Changes to an antibody Fv directed at the SAND domain of Drosophila Deformed epidermal autoregulatory factor 1

Target SAND domain: SENPSTQHNEVFQIRCKTTCAELYRSKLGSGGRGRCVKYKDKWHTPSEFEHVCGRGSSKDWKRSIKYGGKSLQSLIDEGTLT

Starting Fv: VH: QVQLVQSGAEVKKPGSSVKVSCKASGYTFTYYFMHWVRQAPGQGLEWMGIIDPGLGDTYYNQRFKGRVTITADESTSTAYMELSSLRSEDTAVYYCARDANYNFALAYWGQGTLVTVSS VL: DIVMTQTPLSLSVTPGQPASISCRSSQSVLFGSYNNNLHWYLQKPGQSPQLLIYKGSNRASGVPDRFSGSGSGTDFTLKISRVEAEDVGVYYCMQSLTIPYTFGQGTKLEIK

A model of the two together, with the target as the first chain:
Amino acid sequence: SENPSTQHNEVFQIRCKTTCAELYRSKLGSGGRGRCVKYKDKWHTPSEFEHVCGRGSSKDWKRSIKYGGKSLQSLIDEGTLT
Amino acid sequence: QVQLVQSGAEVKKPGSSVKVSCKASGYTFTYYFMHWVRQAPGQGLEWMGIIDPGLGDTYYNQRFKGRVTITADESTSTAYMELSSLRSEDTAVYYCARDANYNFALAYWGQGTLVTVSS
Amino acid sequence: DIVMTQTPLSLSVTPGQPASISCRSSQSVLFGSYNNNLHWYLQKPGQSPQLLIYKGSNRASGVPDRFSGSGSGTDFTLKISRVEAEDVGVYYCMQSLTIPYTFGQGTKLEIK
């Protein structure tokens, strides 16, 4: 299990298609509208990052974006991501 | 428990195709990537490709481009890998594998499917 | 593609003695400050690969503490503090930062 007291617990390495970025859990915001995704030193909402990775037309960032083997939808369902 | 159960061994002739199945259980199939990895006898591991079963996206190792097709059937929680235009060099054990929950290591592996290509 | 190079390719070890295996990547597999996308597997004879170490240094569930991983970026090491008979097999490193995922050539560990 993860160390809950370190920077790693706040910041997830995420992937959308072949593009990696950092998700800051505390910045997700209501309905995922926060600029919580850091990519190439710029901040994005999950939807904006989905667009950056080439899936903008899908409008389904919860399924498009993964943390390890898990979609963000899976993390939301289990309570890891609020 | 996460389980990945693969179809049985196959013997094929050069020029034909093979389709290996991987039935997943113990988790929500559409929430995780599924990978395929092969190993020729006495050789190392070679990553073949990946599918997102929920979205249908696939990405292949360029070494196999044009010969490998990976698909998934959500209704049966089963992924498939089809390799066409078989050669003797394709004799290998083929594995399906799933990512770990919170990292990109391949933590869960099927039992492997031996495909033998001989004339 | 990121090339993963293991040394040595073969090890013969007296039981109870340590073993060390090196894995070097052609480019860094570190993402951000802390995420080394480097993993170690053991394939015992006749079995599927099993995950030993993830993200450079974290032991997978059920892996004995005699196994440890270290390193960052491009240079990684797997150590076995005291080799036992059940440790026989082929050890692989793998990077998961970029697609295609790539493995080292393998290091065969034998008991002498």
């Amino acid at each position: 299990s993860e160390n809950p007291s370190t920077q790693h617990n706040e910041v997830f390495q995420i992937r959308c298609k072949t593009t990696c970025a950092e998700l800051y859990r505390s910045k997700l915001g209501s309905g995922g509208r926060g600029r919580c995704v850091k990519y190439k030193d710029k901040w994005h909402t999950p939807s904006e990052f989905e667009h950056v990775c080439g899936r903008g037309s899908s409008k389904d960032w919860k399924r498009s974006i993964k943390y390890g083997g898990k979609s963000l939808q899976s993390l939301i369902d289990e309570g890891t991501l609020t | 428990q996460v389980q990945l159960v693969q179809s049985g061994a196959e013997v094929k002739k050069p020029g034909s195709s093979v389709k290996v199945s991987c039935k997943a259980s113990g988790y929500t199939f559409t929430y995780y990537f599924m990978h395929w990895v092969r190993q020729a006898p006495g050789q190392g591991l070679e990553w073949m490709g990946i599918i997102d079963p929920g979205l249908g996206d696939t990405y292949y190792n360029q070494r196999f481009k044009g010969r490998v097709t990976i698909t998934a059937d959500e209704s049966t929680s089963t992924a498939y890998m089809e390799l066409s235009s078989l050669r003797s060099e394709d004799t290998a054990v083929y594995y399906c594998a799933r990512d770990a929950n919170y990292n990109f290591a391949l933590a869960y592996w099927g039992q492997g499917t031996l495909v033998t290509v001989s004339s | 593609d990121i090339v993963m190079t293991q040394t040595p390719l073969s090890l013969s070890v007296t039981p109870g003695q340590p073993a060390s295996i090196s894995c070097r990547s052609s480019q860094s597999v570190l993402f951000g400050s802390y995420n080394n996308n480097l993993h170690w597997y053991l394939q015992k004879p006749g079995q599927s690969p099993q995950l030993l170490i993830y993200k450079g240094s974290n032991r997978a569930s059920g892996v004995p503490d005699r196994f440890s991983g270290s390193g960052s970026g491009t240079d990684f090491t797997l150590k076995i503090s005291r080799v036992e008979a059940e440790d026989v097999g082929v050890y692989y490193c793998m990077q998961s930062l970029t697609i295609p995922y790539t493995f080292g050539q393998g290091t065969k560990l034998e008991i002498k």

In the starting model, VH lies across the target's K66 to S71 loop and reaches the helical residues R55, R63, S74, D77 and E78. VL meets the strand carrying Q13 and R15. Binder residues are marked VH or VL, unmarked residues are the target's, and numbering is sequential along each chain. All structures and effects come from computation, not experiment.

1. Q: Judge the VH F104->W + VL G32->R variant: does predicted binding drop? A: No, it climbs. In CDR-H3, the larger tryptophan keeps the phenylalanine's contacts with target Q13, R15 and G68, adds I14, K66, Y67 and G69, and hydrogen-bonds to the Q13 and G68 backbones. In CDR-L1, arginine forms a salt bridge with E22, which glycine only grazes. This variant alone cannot divide the credit, and both changes enter the working design.

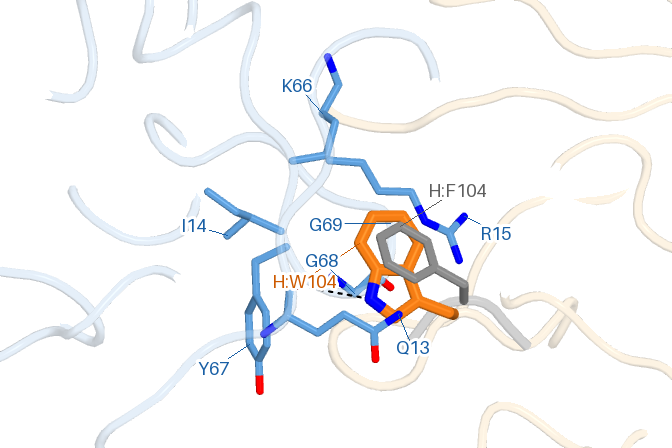
VH F104->W, with the old side chain gray, the new one orange, and target Q13 to R15 and K66 to G69 blue. Each close-up shows one of several predicted models, with close polar atoms joined by dashes; the text follows the consensus of the predictions, so the two can differ.

2. Q: Would VH L55->E + VH A100->N disrupt binding in the model? A: Yes, severely. VH L55 in CDR-H2 rests against target R55, R63 and S64, while VH A100 skims G68 and G69. The variant cannot be placed reliably, so contacts offer no explanation and neither change can be singled out. The working design stands.

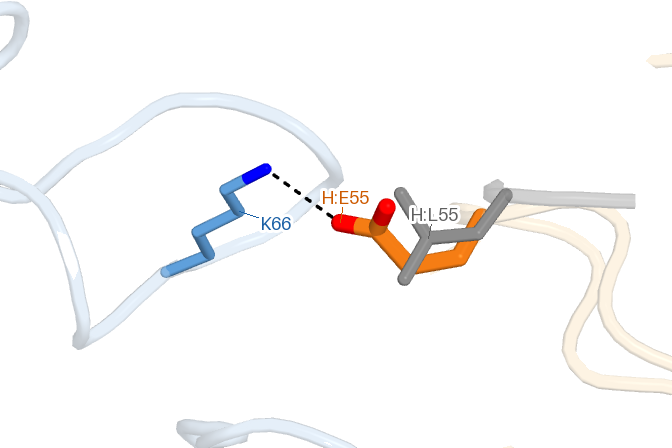
VH L55->E near target K66, with the old binder laid onto the new pose.

3. Q: Assuming VH W104->Y + VL F31->Y + VL Y34->W were built, would it bind better than the working design? A: Probably not; it is predicted to fall far short. Beforehand, VH W104 spans the target's strand and loop, VL F31 touches Q13 and E22, and VL Y34 touches V11. Every replacement is aromatic, yet no dependable pose emerges, leaving the cause unclear. None is kept.

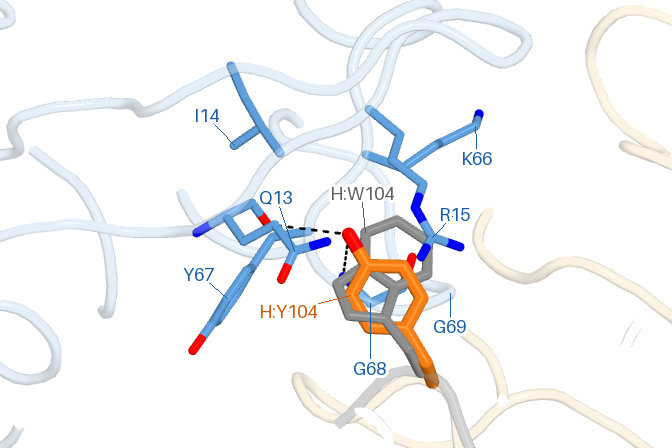
VH W104->Y beside target Q13 to R15 and K66 to G69.

4. Q: Weaker or stronger: the binder with VH Y31->T? A: Stronger, by prediction. In CDR-H1, threonine preserves the backbone hydrogen bond with target S71 and the contact with S74, but gives up Q73 and the hydrogen bond to D77. Elsewhere, VH D57 gains contact with K17. These shifts do not readily explain the improvement. The change joins the working design.

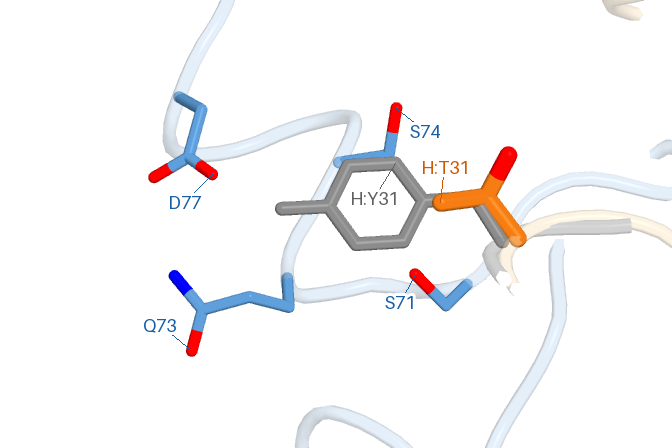
VH Y31->T beside target S71, Q73, S74 and D77.

5. Q: Judge the VH W104->F variant: does modelled binding drop? A: Yes, it drops. Phenylalanine still touches target Q13, R15, Y67 and G68, but loses I14, K66, G69 and the hydrogen bonds to the Q13 and G68 backbones. Tryptophan's broader ring probably fills the space between strand and loop better, and it stays.

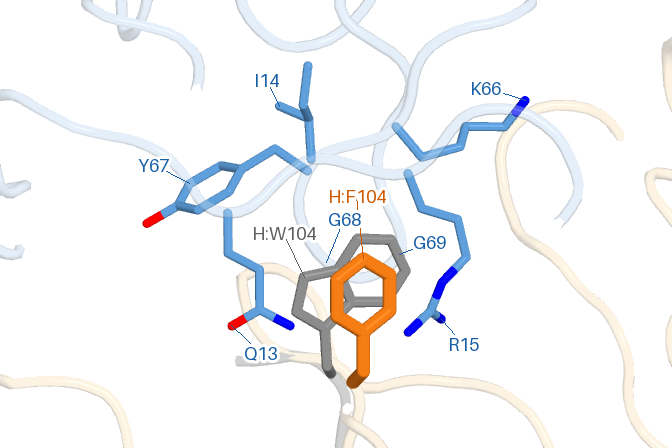
VH W104->F among target Q13 to R15 and K66 to G69.

6. Q: Would VH N101->D disrupt binding to the target? A: No, predicted binding looks undisturbed. Both side chains lie against target K70 from CDR-H3. Aspartate makes no salt bridge with that lysine here and sits near the similarly charged E2, so its charge seems to bring little. The working design keeps asparagine.

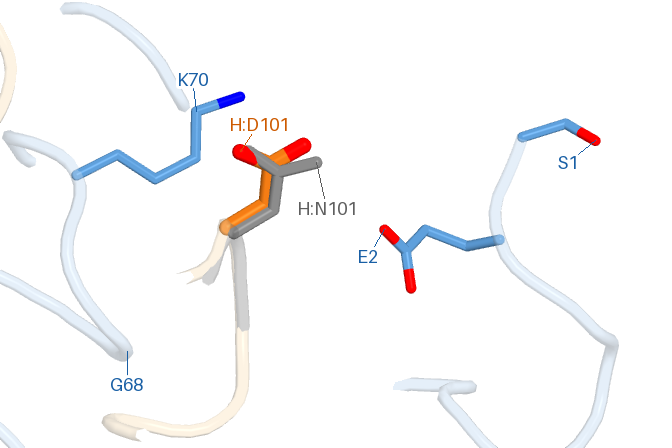
VH N101->D near target S1, E2, G68 and K70.

7. Q: Assuming VL Y34->Q were built, would it beat the working design at binding? A: Probably not; they are predicted to be about even. Glutamine reproduces tyrosine's contact with target N9 and its hydrogen bond to the V11 backbone, suggesting that this CDR-L1 position can do without a ring. The change is not adopted.

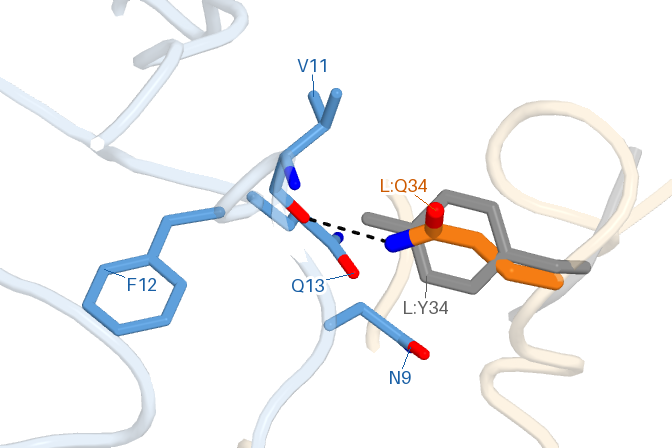
VL Y34->Q beside target N9, V11, F12 and Q13.

8. Q: Weaker or stronger: the binder with VH N101->D + VL R32->A? A: Neither, in the model. Aspartate again retains the contact with target K70. Alanine gives up the salt bridge to E22 and only brushes V11, which hints that the bridge is worth little. The working design is unchanged.

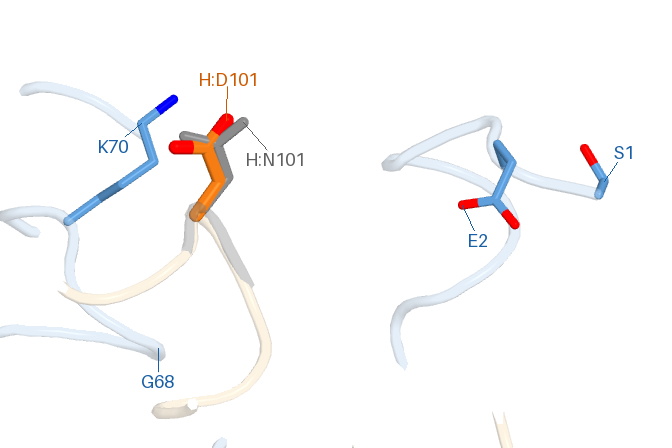
VH N101->D with target S1, E2, G68 and K70.

9. Q: Judge the VH N101->E + VH W104->L variant: does computed binding drop? A: Yes, it drops. Glutamate adds a salt bridge to target K70 and a hydrogen bond to S1, but approaches the acidic E2 and E78. Leucine retains only G68 from tryptophan's wide footprint. Lost packing is a likely cause, though repulsion may contribute. Both changes are discarded.

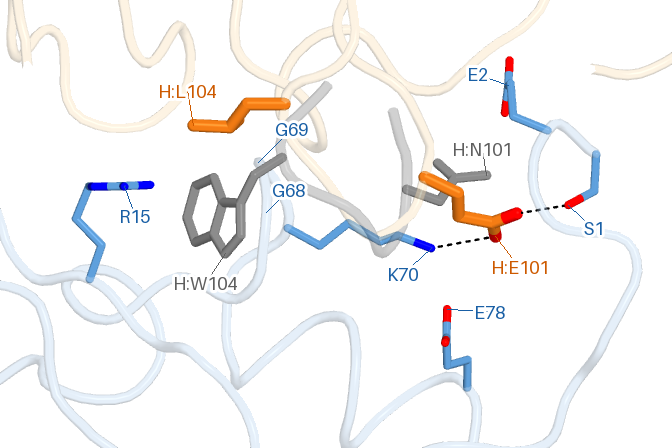
VH N101->E + VH W104->L near target E2, R15, G68, K70 and E78.

10. Q: Would VH T31->Y + VH N101->D + VH W104->Y disrupt binding? A: Yes, binding is predicted to suffer. VH Y31 regains target Q73 and D77, and VH D101 forms a salt bridge with K70. VH Y104 hydrogen-bonds to the Q13, K66 and G68 backbones but lacks tryptophan's packing against I14 and K66. The added polar contacts apparently cannot offset the smaller ring, the reversal of variant 4, or both. Nothing carries forward.

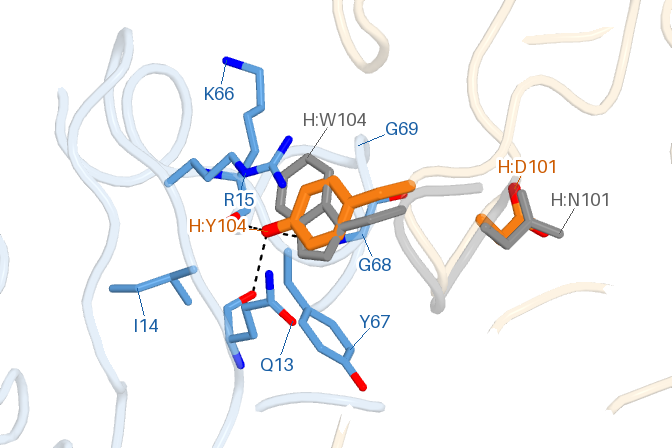
VH W104->Y + VH N101->D with target Q13 to R15 and K66 to G69.

11. Q: Assuming VH T31->Y + VH F33->Y + VL P100->L were built, would it bind better than the working design? A: Most likely, yes, and by a large predicted margin. VH Y31 again reaches target Q73 and D77. VH Y33 keeps the phenylalanine's contact with K66 and now also meets G69, with a hydrogen bond between their backbones. VL position 100 in CDR-L3 has no lasting target contact before or after, so any effect there is probably indirect. A closer fit of CDR-H1 to the target loop is plausible, but no change is isolated. All three enter the working design, in which VH W104 no longer touches Q13.

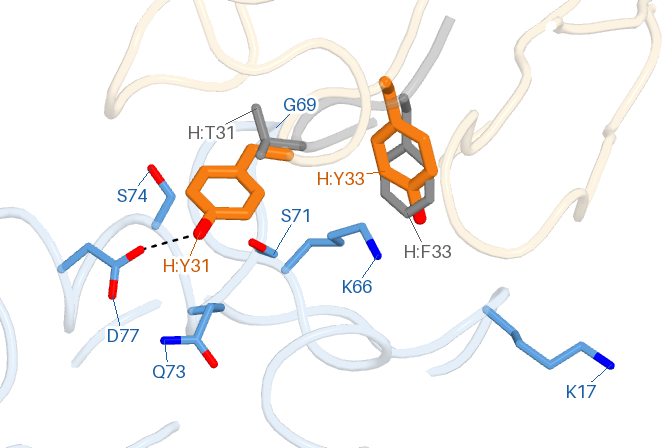
VH T31->Y + VH F33->Y beside target K66, G69, S71, Q73, S74 and D77.

12. Q: Weaker or stronger: the binder with VH Y32->S + VH D99->N + VL L97->F? A: Neither, as computed. Serine loses tyrosine's hydrogen bond and most of its contact with target K70, while VH N99 still lies against G69. VL position 97 bonds to R15 through its backbone, which may explain why another side chain fits. New contacts near the target's N-terminus might offset the loss at K70. The working design stands.

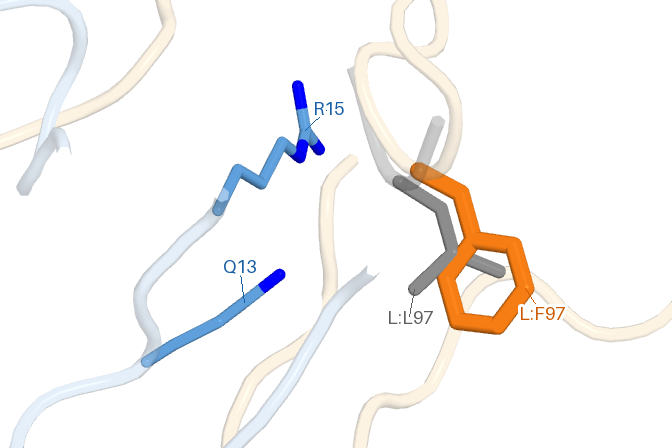
VL L97->F near target Q13 and R15.

13. Q: Judge the VH N101->D + VL N37->Y variant: does predicted binding drop? A: Yes, it drops. Aspartate settles closer to target K70, and VL Y37 keeps the hydrogen bond to Q13 while pressing against it. Elsewhere, VH Y33 loses its packing with G69, and VH Y102 with K70. Since the aspartate alone is neutral in variant 6, the bulky tyrosine may be shifting the interface. Neither is retained.

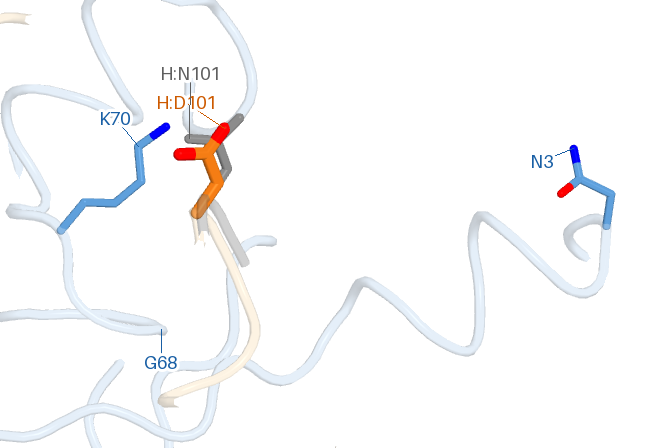
VH N101->D near target N3, G68 and K70.

14. Q: Would VH W104->V disrupt binding to the target? A: Yes, modelled binding is badly disrupted. Tryptophan covers target R15 and K66 to G69, whereas valine touches only G68 and loses the backbone hydrogen bond there. A short, branched side chain seems unable to span this surface, hydrophobic though it is. Tryptophan remains.

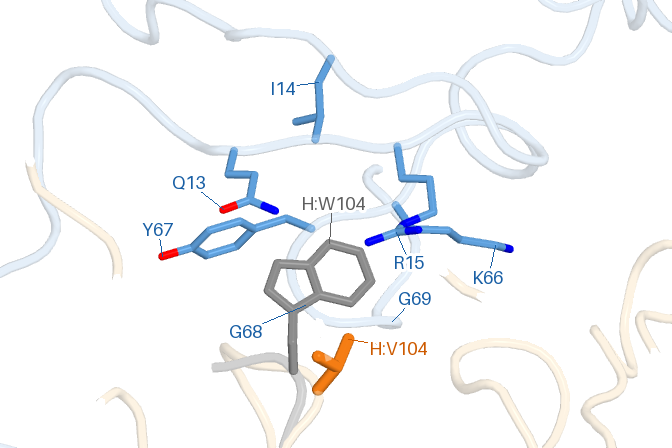
VH W104->V among target Q13 to R15 and K66 to G69.

15. Q: Assuming VL N37->Q were built, would it beat the working design at binding? A: Probably not; the model has them about even. The slightly longer amide makes the same hydrogen bond to target Q13, so either small polar group appears to suit this spot. Asparagine is kept.

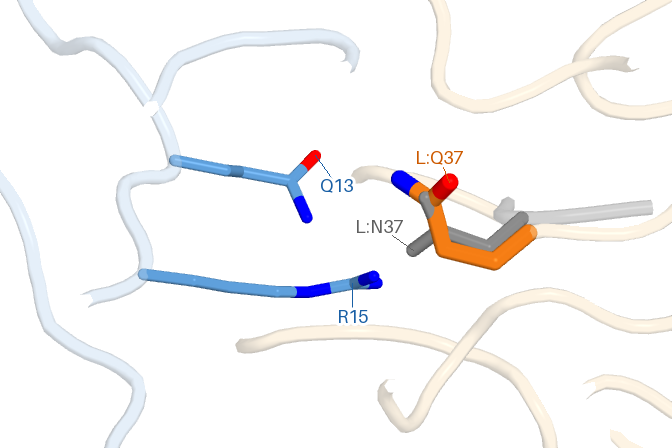
VL N37->Q beside target Q13 and R15.

16. Q: Weaker or stronger: the binder with VH Y32->E + VH N101->E? A: Weaker, by prediction. Both glutamates form salt bridges with target K70, replacing tyrosine's hydrogen bond and asparagine's faint contact. Meanwhile, VH Y33 loses its hold on G69. That loss, or the cost of crowding acids around one lysine, may outweigh the attraction. The working design is unchanged.

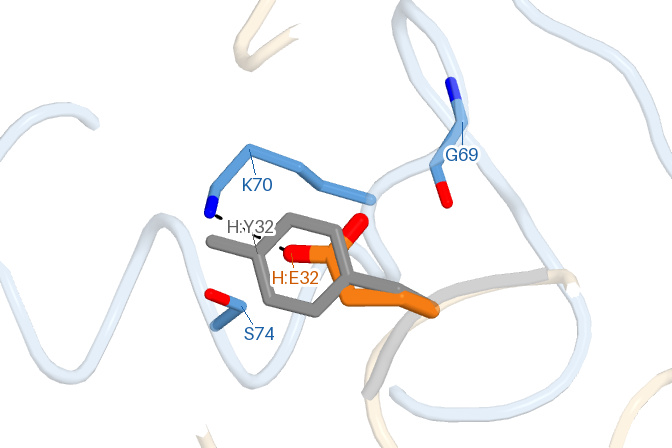
VH Y32->E near target G69, K70 and S74.

17. Q: Judge the VL R32->G variant: does computed binding drop? A: No, it holds steady. The salt bridge with target E22 disappears, as do the hydrogen bonds from VL Y34 to E22 and VL N35 to Q13. Together with variants 5 and 8, this points to tryptophan as the main source of the gain in variant 1. Arginine stays in the working design.

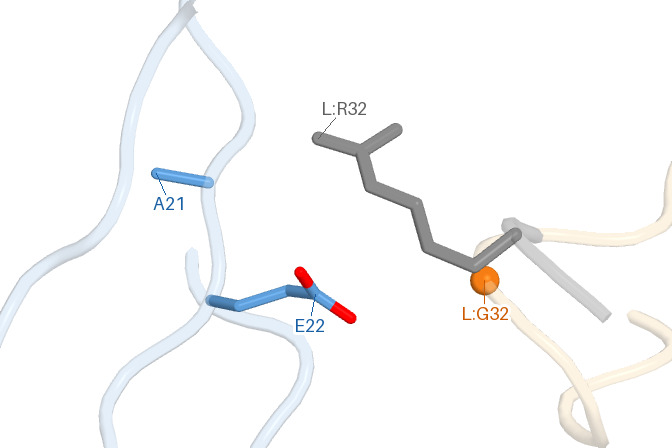
VL R32->G beside target A21 and E22.

18. Q: Would VH Y102->Q + VL N37->L disrupt binding? A: Yes, the predicted loss is large. In CDR-H3, glutamine keeps target Y67, L75 and the hydrogen bond to E78, but loses the ring's packing against H8, K70 and E78. Leucine's side chain cannot hydrogen-bond to Q13 and hardly reaches it. Either loss could be responsible, and both changes are rejected.

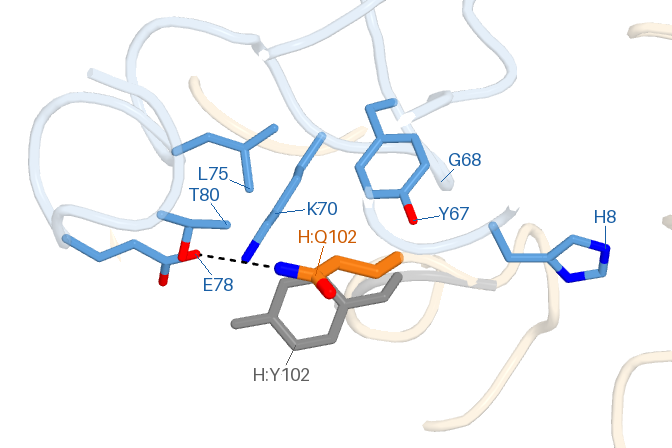
VH Y102->Q among target H8, Y67, K70, L75 and E78.

The best design overall is variant 11, predicted to bind far better than the starting Fv and modelled with a confident interface. Its net changes are VH F33->Y + VH F104->W + VL G32->R + VL P100->L.

Final Fv: VH: QVQLVQSGAEVKKPGSSVKVSCKASGYTFTYYYMHWVRQAPGQGLEWMGIIDPGLGDTYYNQRFKGRVTITADESTSTAYMELSSLRSEDTAVYYCARDANYNWALAYWGQGTLVTVSS VL: DIVMTQTPLSLSVTPGQPASISCRSSQSVLFRSYNNNLHWYLQKPGQSPQLLIYKGSNRASGVPDRFSGSGSGTDFTLKISRVEAEDVGVYYCMQSLTILYTFGQGTKLEIK

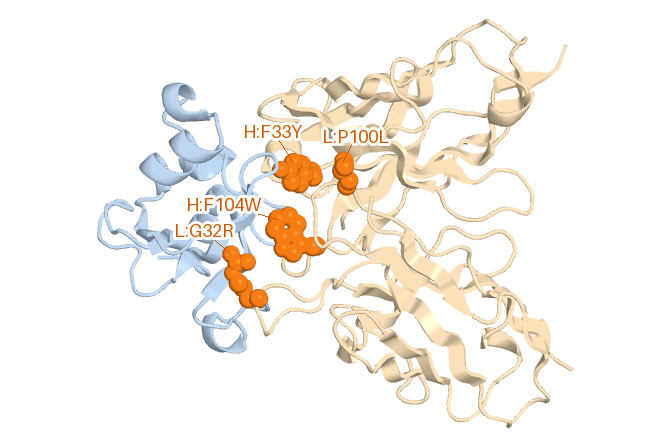
The final complex, with the target pale blue, the binder pale orange and the side chains that differ from the start as orange spheres.

The predictions most clearly favor tryptophan at VH 104, spanning target R15 and the K66 to G69 loop. Every variant with a smaller residue there fares worse. They also favor VH Y31, VH Y33 and VL L100 as a set, although threonine does better at VH 31 when changed alone in an earlier background. An aromatic VH Y102 against target Y67, L75 and E78, and an amide at VL 37 facing Q13, look worth preserving, though the evidence comes partly from paired changes. The salt bridges from VH D52 to K66 and VH D57 to R55 appear in both the starting and final models but are untested.

There is more freedom at VL 32, VL 34 and probably VL 97, and aspartate at VH 101 is tolerated. The predictions argue against shrinking VH 104, gathering glutamates around target K70, combining VH L55->E with VH A100->N, and probably placing tyrosine or leucine at VL 37. On this surface they favor broad aromatic packing and backbone hydrogen bonds to G68 and G69 over extra salt bridges.